# Nanobody substitutions at the surface of ATG12

The target is animal ATG12, a ubiquitin-like protein involved in autophagy. The binding site covers a short helix, the loops around it and the N-terminal end of the chain.

Target sequence: MYFISVNVLLKAAGDAPILKKKKYTLERNKRIAYISTFLSKLIKLESGESIFLYVNQSFAPALDSEVGSVFDCFGSDGKLVLHYCKSQAWG

Starting nanobody: QVQLQESGGGLVQAGGSLRLSCAASGRTLSNYAMGWFRQAPGTEREFVAAILVSSLTTYYADSVKGRFTISIDKAKNTVYLQMNSLKPEDTAVYYCAARDTRYRYVGWQYWGQGTQVTVSS

Structure prediction before any mutation:
């Protein structure tokens, strides 16, 4: 059995602004790119700026990855924790 | 209940290769994510690689991407980690882990006892 929706907790890292609302529920078939686009609009990024998403400060999931697949590997306590930042220098 | 046993660790020179194995028993792995983690003395256990058994989707820590490959032989119920271009910073105890993807609130539930990998310069 797989879950139709997944809970995501978005945490700011580096120079990214902290959101008032951090917890979201998404359909499992949404892609990581959907979250990137959503955050870009929410924090009103300027032209040429990008948002990067990371799992456990260990890796950036591919933008075309399903959120549900990432949740299946890295979810805990009912949620997937993703960090977002403006810099790609995690590694 | 899943029991995991790692093997294949050892001493290797920098630039060398090793292949770790993780034999699973107790359950078939069709609903599991399987993973490799590592821990050096005085540090927290860190993620290395994972595979979703149902789809064969893989994930790698950025520090090992391009050098390590996770794979599974479903018939043998065995997960592998091919480690190439090894560096001294890869020195650690490597643990195999399993997560039942049918349960939303559990994380990595089952762990092997670990196998030591030592990379000399």

Numbering runs sequentially along each chain rather than following an antibody scheme. All structures and outcomes here are computed predictions, untested by experiment.

## CDR3 and the edge of the site

Problem: The binder's Tyr103, in CDR3, only grazes target Phe3. Is Y103I expected to enhance or reduce affinity?

Solution: It is expected to do neither, and the starting design stays. Ile103 has no lasting target contact, and the binder's Arg99 picks up packing on target Cys73. The aromatic ring probably contributes little.

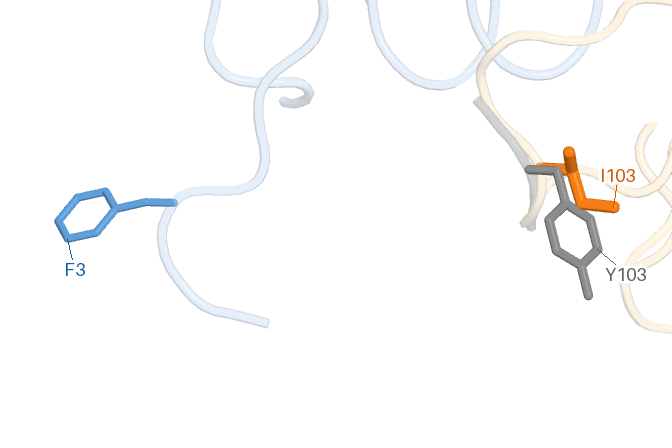
Y103I beside target Phe3, with the old side chain gray, the new one orange and target residues blue. Each close-up shows one of several predicted models, with close polar atoms joined by dashes; the discussion ignores those that don't recur across predictions.

Problem: The binder's Val106, in CDR3, lightly brushes target Gly75. Could V106G give a tighter hold on the target?

Solution: Yes, the predicted hold is tighter, and V106G is carried forward. Gly106 still only brushes Gly75. Binder Arg99 gains packing on target Cys73, while binder Tyr105 loses a backbone hydrogen bond with target Asp77. These contacts do not clearly explain the gain, though glycine's flexibility may let the loop settle better.

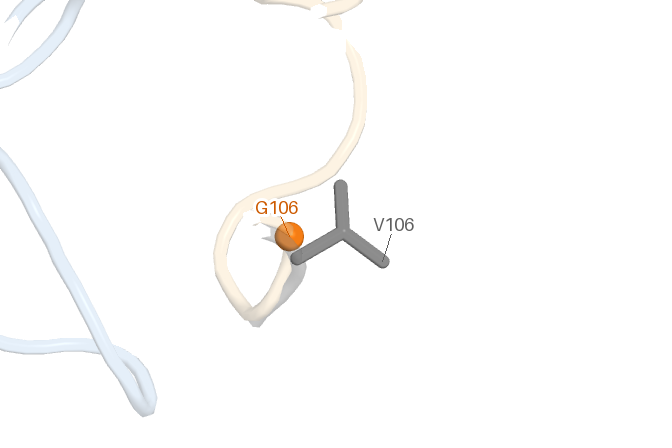
V106G, with no target residue near enough to be drawn.

Problem: The binder's Tyr105, in CDR3, lies against target Asp77 and Gly78. Would Y105H disrupt binding?

Solution: No, predicted binding looks undisturbed, and the best design so far keeps tyrosine. His105 rests on the same two residues, suggesting that a smaller ring covers this loop adequately.

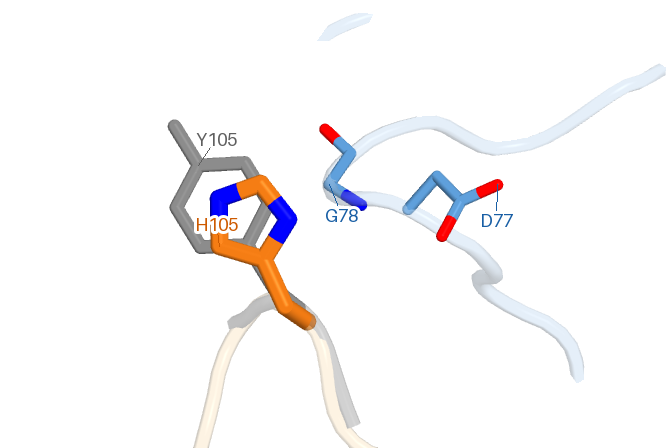
Y105H with target Asp77 and Gly78.

Problem: The binder's Thr101, in CDR3, rests against target Asp72. How does T101I affect affinity?

Solution: It has no discernible effect on predicted affinity and is not kept. Ile101 also meets Asp72. Both side chains are beta-branched, so shape may matter more here than the hydroxyl.

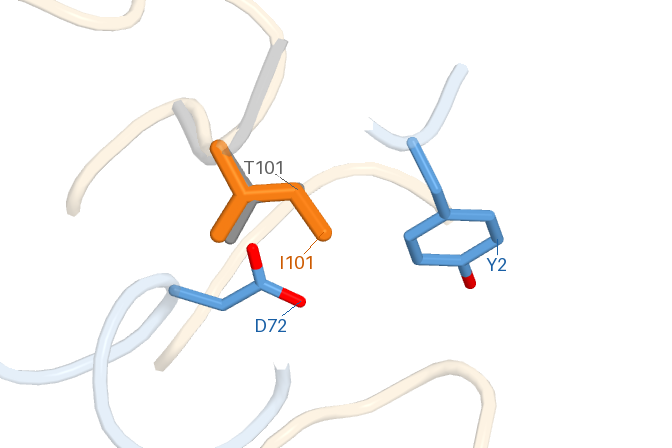
T101I with target Tyr2 and Asp72.

Problem: The binder's Arg104, in CDR3, touches target Phe3 and Phe71 and hydrogen-bonds to the backbone of Ser5. Is R104L tolerated without loss of affinity?

Solution: No, the model predicts a loss, so arginine stays. Leu104 touches Phe71 and forms a backbone-to-backbone hydrogen bond with target Gly78, but the Phe3 and Ser5 contacts disappear. Leucine probably lacks the reach and polar tip that this strand favors.

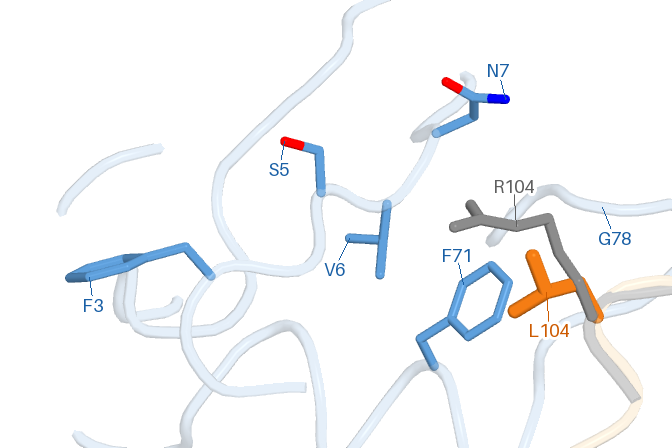
R104L with target Phe3, Ser5, Phe71 and Gly78.

## The helix face around Cys73

Problem: The binder's Tyr59, in CDR2, nestles against target Phe59, Ser69, Val70, Cys73 and Phe74, and hydrogen-bonds to the Val70 backbone. Real talk, is Y59N bad news for binding?

Solution: Yes, predicted binding suffers badly, and the substitution is dropped. The model cannot place this nanobody on the target with confidence. Small, polar asparagine is probably unable to cover the largely hydrophobic patch that the ring occupies.

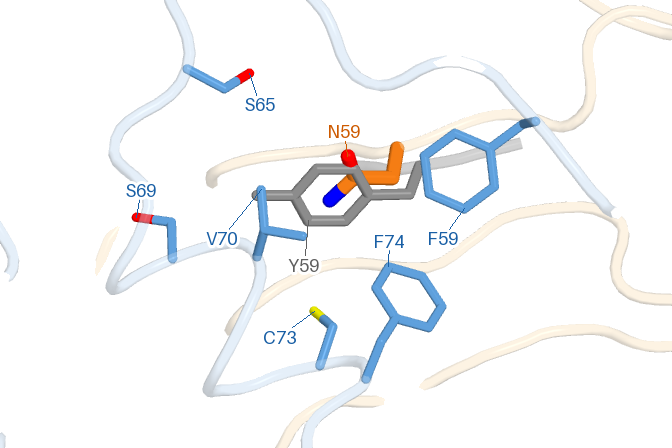
Y59N with target Phe59, Ser69, Val70, Cys73 and Phe74.

Problem: The binder's Arg99, in CDR3, leans on target Cys73 and hydrogen-bonds to the backbones of Asp72, Cys73 and Gly75. Is R99Y expected to raise or lower affinity?

Solution: It is expected to lower it sharply and is not adopted. No reliable binding pose emerges. A helix's C-terminal end exposes backbone carbonyls, which suit arginine's positive charge and multiple hydrogen-bond donors. Tyrosine's lone hydroxyl is probably a poor replacement.

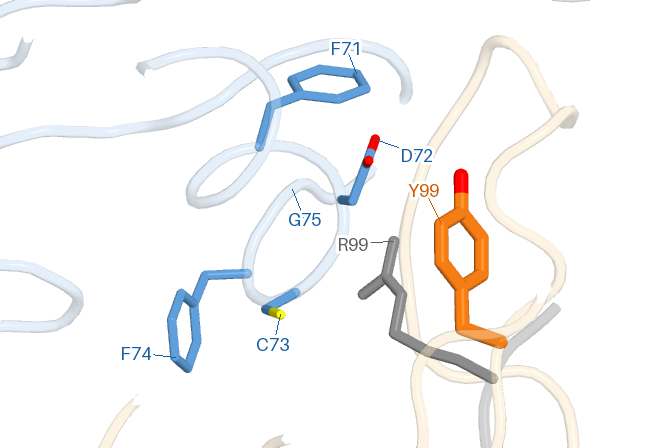
R99Y with target Asp72, Cys73 and Gly75.

Problem: With binder Arg99 still bonded to those three target backbone groups, could R99V tighten the hold?

Solution: No, the predicted hold is far looser, so arginine remains. Val99 makes no lasting target contact. Binder Arg104 leaves target Ser5 to touch and hydrogen-bond with Gly75, and binder Tyr105 comes off target Asp77. Neither a ring nor a small hydrophobe stands in for Arg99, which points to its hydrogen bonds as the likely requirement.

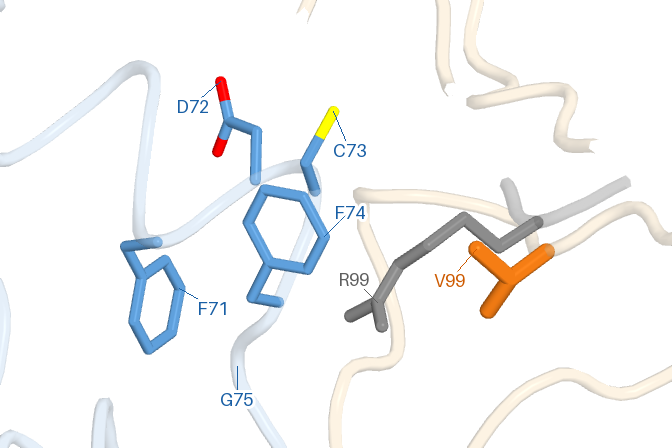
R99V with target Asp72, Cys73 and Gly75.

Problem: The binder's Trp108, in CDR3, makes only glancing contact with target Cys73. Would W108Y disrupt binding?

Solution: No, it enhances predicted binding and joins V106G in the best design so far. Tyr108 packs against Cys73 and hydrogen-bonds to its backbone, probably because the slimmer ring puts a hydroxyl within reach.

Nearby contacts also shift. Binder Ala50 now meets Cys73 while Leu52 leaves it, Arg99 moves its packing from Cys73 to Gly75, and Tyr59 loses its bond to target Val70.

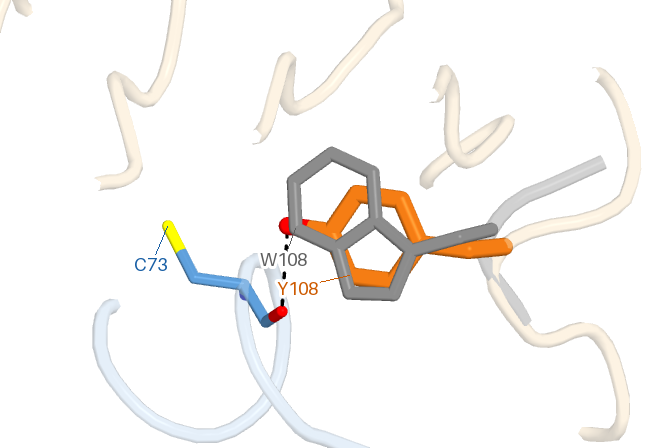
W108Y with target Cys73.

## The flanks of the helix

Problem: The binder's Ser55, in CDR2, has no persistent contact with the target. What effect does S55K have on affinity?

Solution: Predicted affinity increases, and S55K is carried forward alongside V106G and W108Y. Lys55 forms a salt bridge with target Glu66 and a hydrogen bond with Ser69. Its long, positive side chain apparently reaches partners too distant for serine.

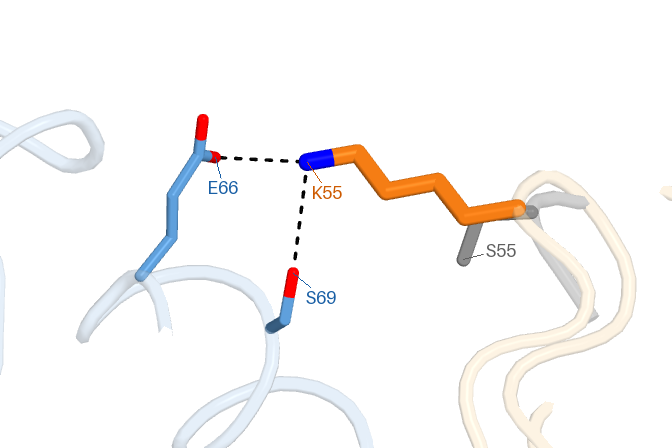
S55K with target Glu66 and Ser69.

Problem: In the best design so far, binder Arg104 lies on target Phe3 and hydrogen-bonds to the Ser5 backbone. Is R104Y tolerated without loss of affinity?

Solution: No, predicted affinity falls, and the substitution is set aside. Tyr104 contacts both Phe3 and Phe71, and binder Tyr105 regains its backbone bond with target Asp77, but the Ser5 bond is gone. The added aromatic packing apparently does not make up for it.

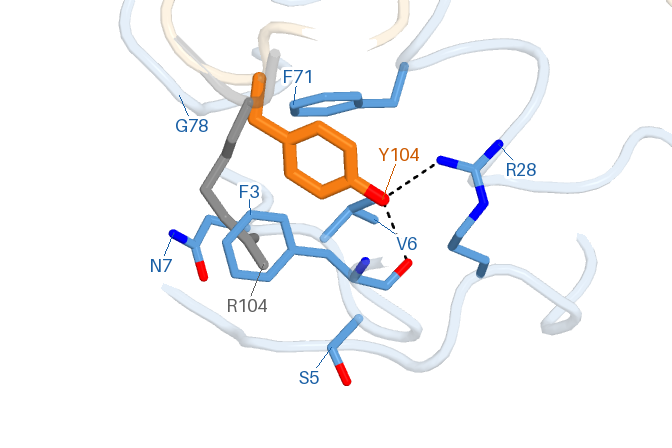
R104Y with target Phe3, Ser5 and Phe71.

Problem: Binder Arg104 still contacts target Phe3 and Ser5. Now that Tyr108 and Lys55 are in place, is R104L bad news for binding?

Solution: Yes, predicted binding suffers again, and arginine is retained. Leu104 touches Phe3 and Phe71, while binder Tyr59 loses a hydrogen bond it now makes with target Ser65. Every replacement tried at 104 gives up the Ser5 bond, making that the likeliest shared cause.

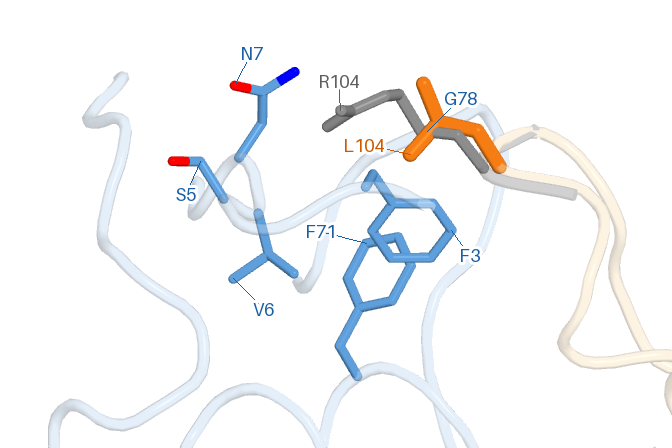
R104L with target Phe3, Ser5 and Phe71.

## Cys73 and the target's N-terminus

Problem: The binder's Ala50, in CDR2, sits against target Cys73. Is A50K expected to strengthen or weaken binding?

Solution: It is expected to weaken binding severely and is discarded. The model finds no dependable arrangement of the complex. A spot that fits a methyl group probably has no room for lysine, and burying its charge would be costly.

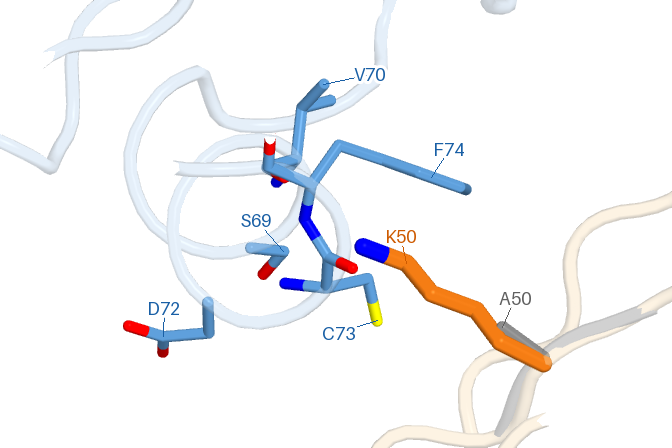
A50K laid onto the earlier design's pose, with target Ser69, Val70, Asp72, Cys73 and Phe74.

Problem: The binder's Arg102, in CDR3, just skims target Met1 and Phe3. Could R102P give a firmer grip?

Solution: No, the predicted grip is much weaker, so Arg102 stays. Pro102 skims the same residues, leaving the drop unexplained by contacts. Proline restricts the backbone and removes its amide hydrogen, which may strain the loop carrying Arg99 and Arg104.

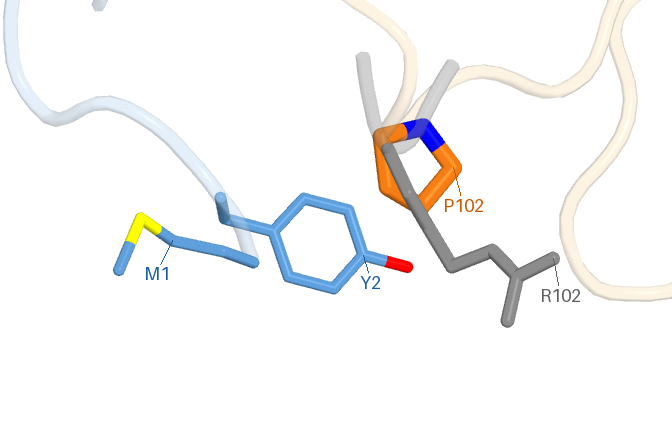
R102P with target Met1 and Tyr2.

Problem: The binder's Tyr108 presses on target Cys73 and hydrogen-bonds to its backbone. Would Y108M disrupt binding?

Solution: Yes, predicted binding is weakened, and tyrosine is kept. Met108 hardly reaches Cys73. Binder Arg99 also loses packing on target Asp72 and Gly75, and binder Tyr59 loses its bond to Ser65. Methionine and tryptophan both fare worse than tyrosine, suggesting that a well-placed hydroxyl on a ring matters more than hydrophobic bulk.

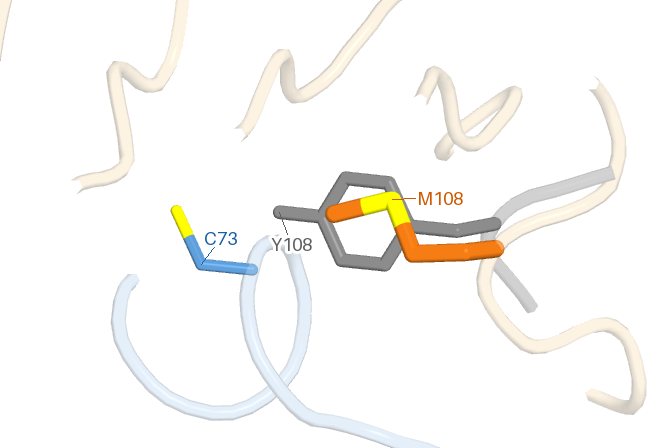
Y108M with target Cys73.

Problem: The binder's Asn31, in CDR1, makes no sustained target contact. What does N31M do to affinity?

Solution: Predicted affinity barely changes, and the substitution is not kept. Met31 likewise stays clear of the target. Binder Tyr59 loses its bond to target Ser65 here too, so that bond alone probably matters little.

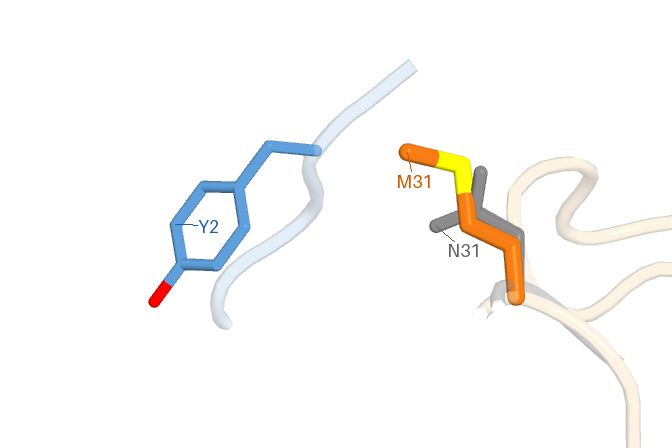
N31M with target Tyr2.

## The interface as a whole

The best design overall carries S55K/V106G/W108Y. It is predicted to bind far better than the starting nanobody, and its interface is modelled with confidence.

Final nanobody: QVQLQESGGGLVQAGGSLRLSCAASGRTLSNYAMGWFRQAPGTEREFVAAILVSKLTTYYADSVKGRFTISIDKAKNTVYLQMNSLKPEDTAVYYCAARDTRYRYGGYQYWGQGTQVTVSS

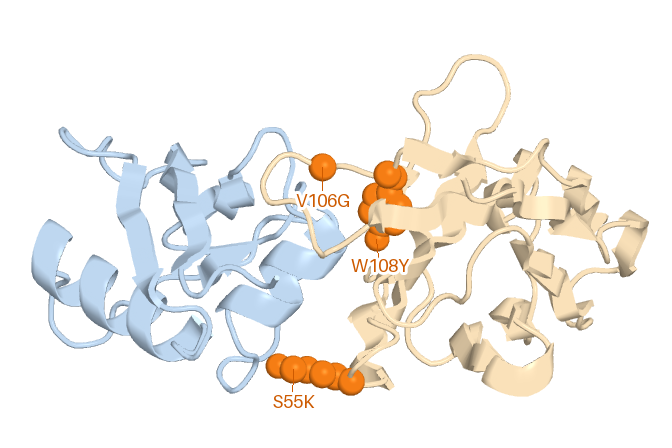
The final complex, with the target pale blue, the binder pale orange and side chains that differ from the start as orange spheres.

The predictions favor a binder that surrounds target Cys73 and covers the hydrophobic patch of Phe59, Val70 and Phe74. Binder Tyr59 supplies a large ring there, accompanied by framework Phe47, while Ala33 and Ala50 fit against Cys73.

They also favor side chains that hydrogen-bond to exposed target backbone: Arg99 to Asp72 and Gly75, Tyr108 to Cys73, and Arg104 to Ser5. Lys55 adds a positive partner for target Glu66, and glycine is preferred to valine at binder position 106. Positions 31, 101, 103 and 105 accept the substitutions tried without predicted benefit.

The changes to avoid, by these predictions, are a small polar residue at binder position 59, a long charged one at 50, proline at 102, and hydrophobic or aromatic replacements for Arg99 and Arg104. Trading Tyr108 for a side chain without its hydroxyl is also disfavored.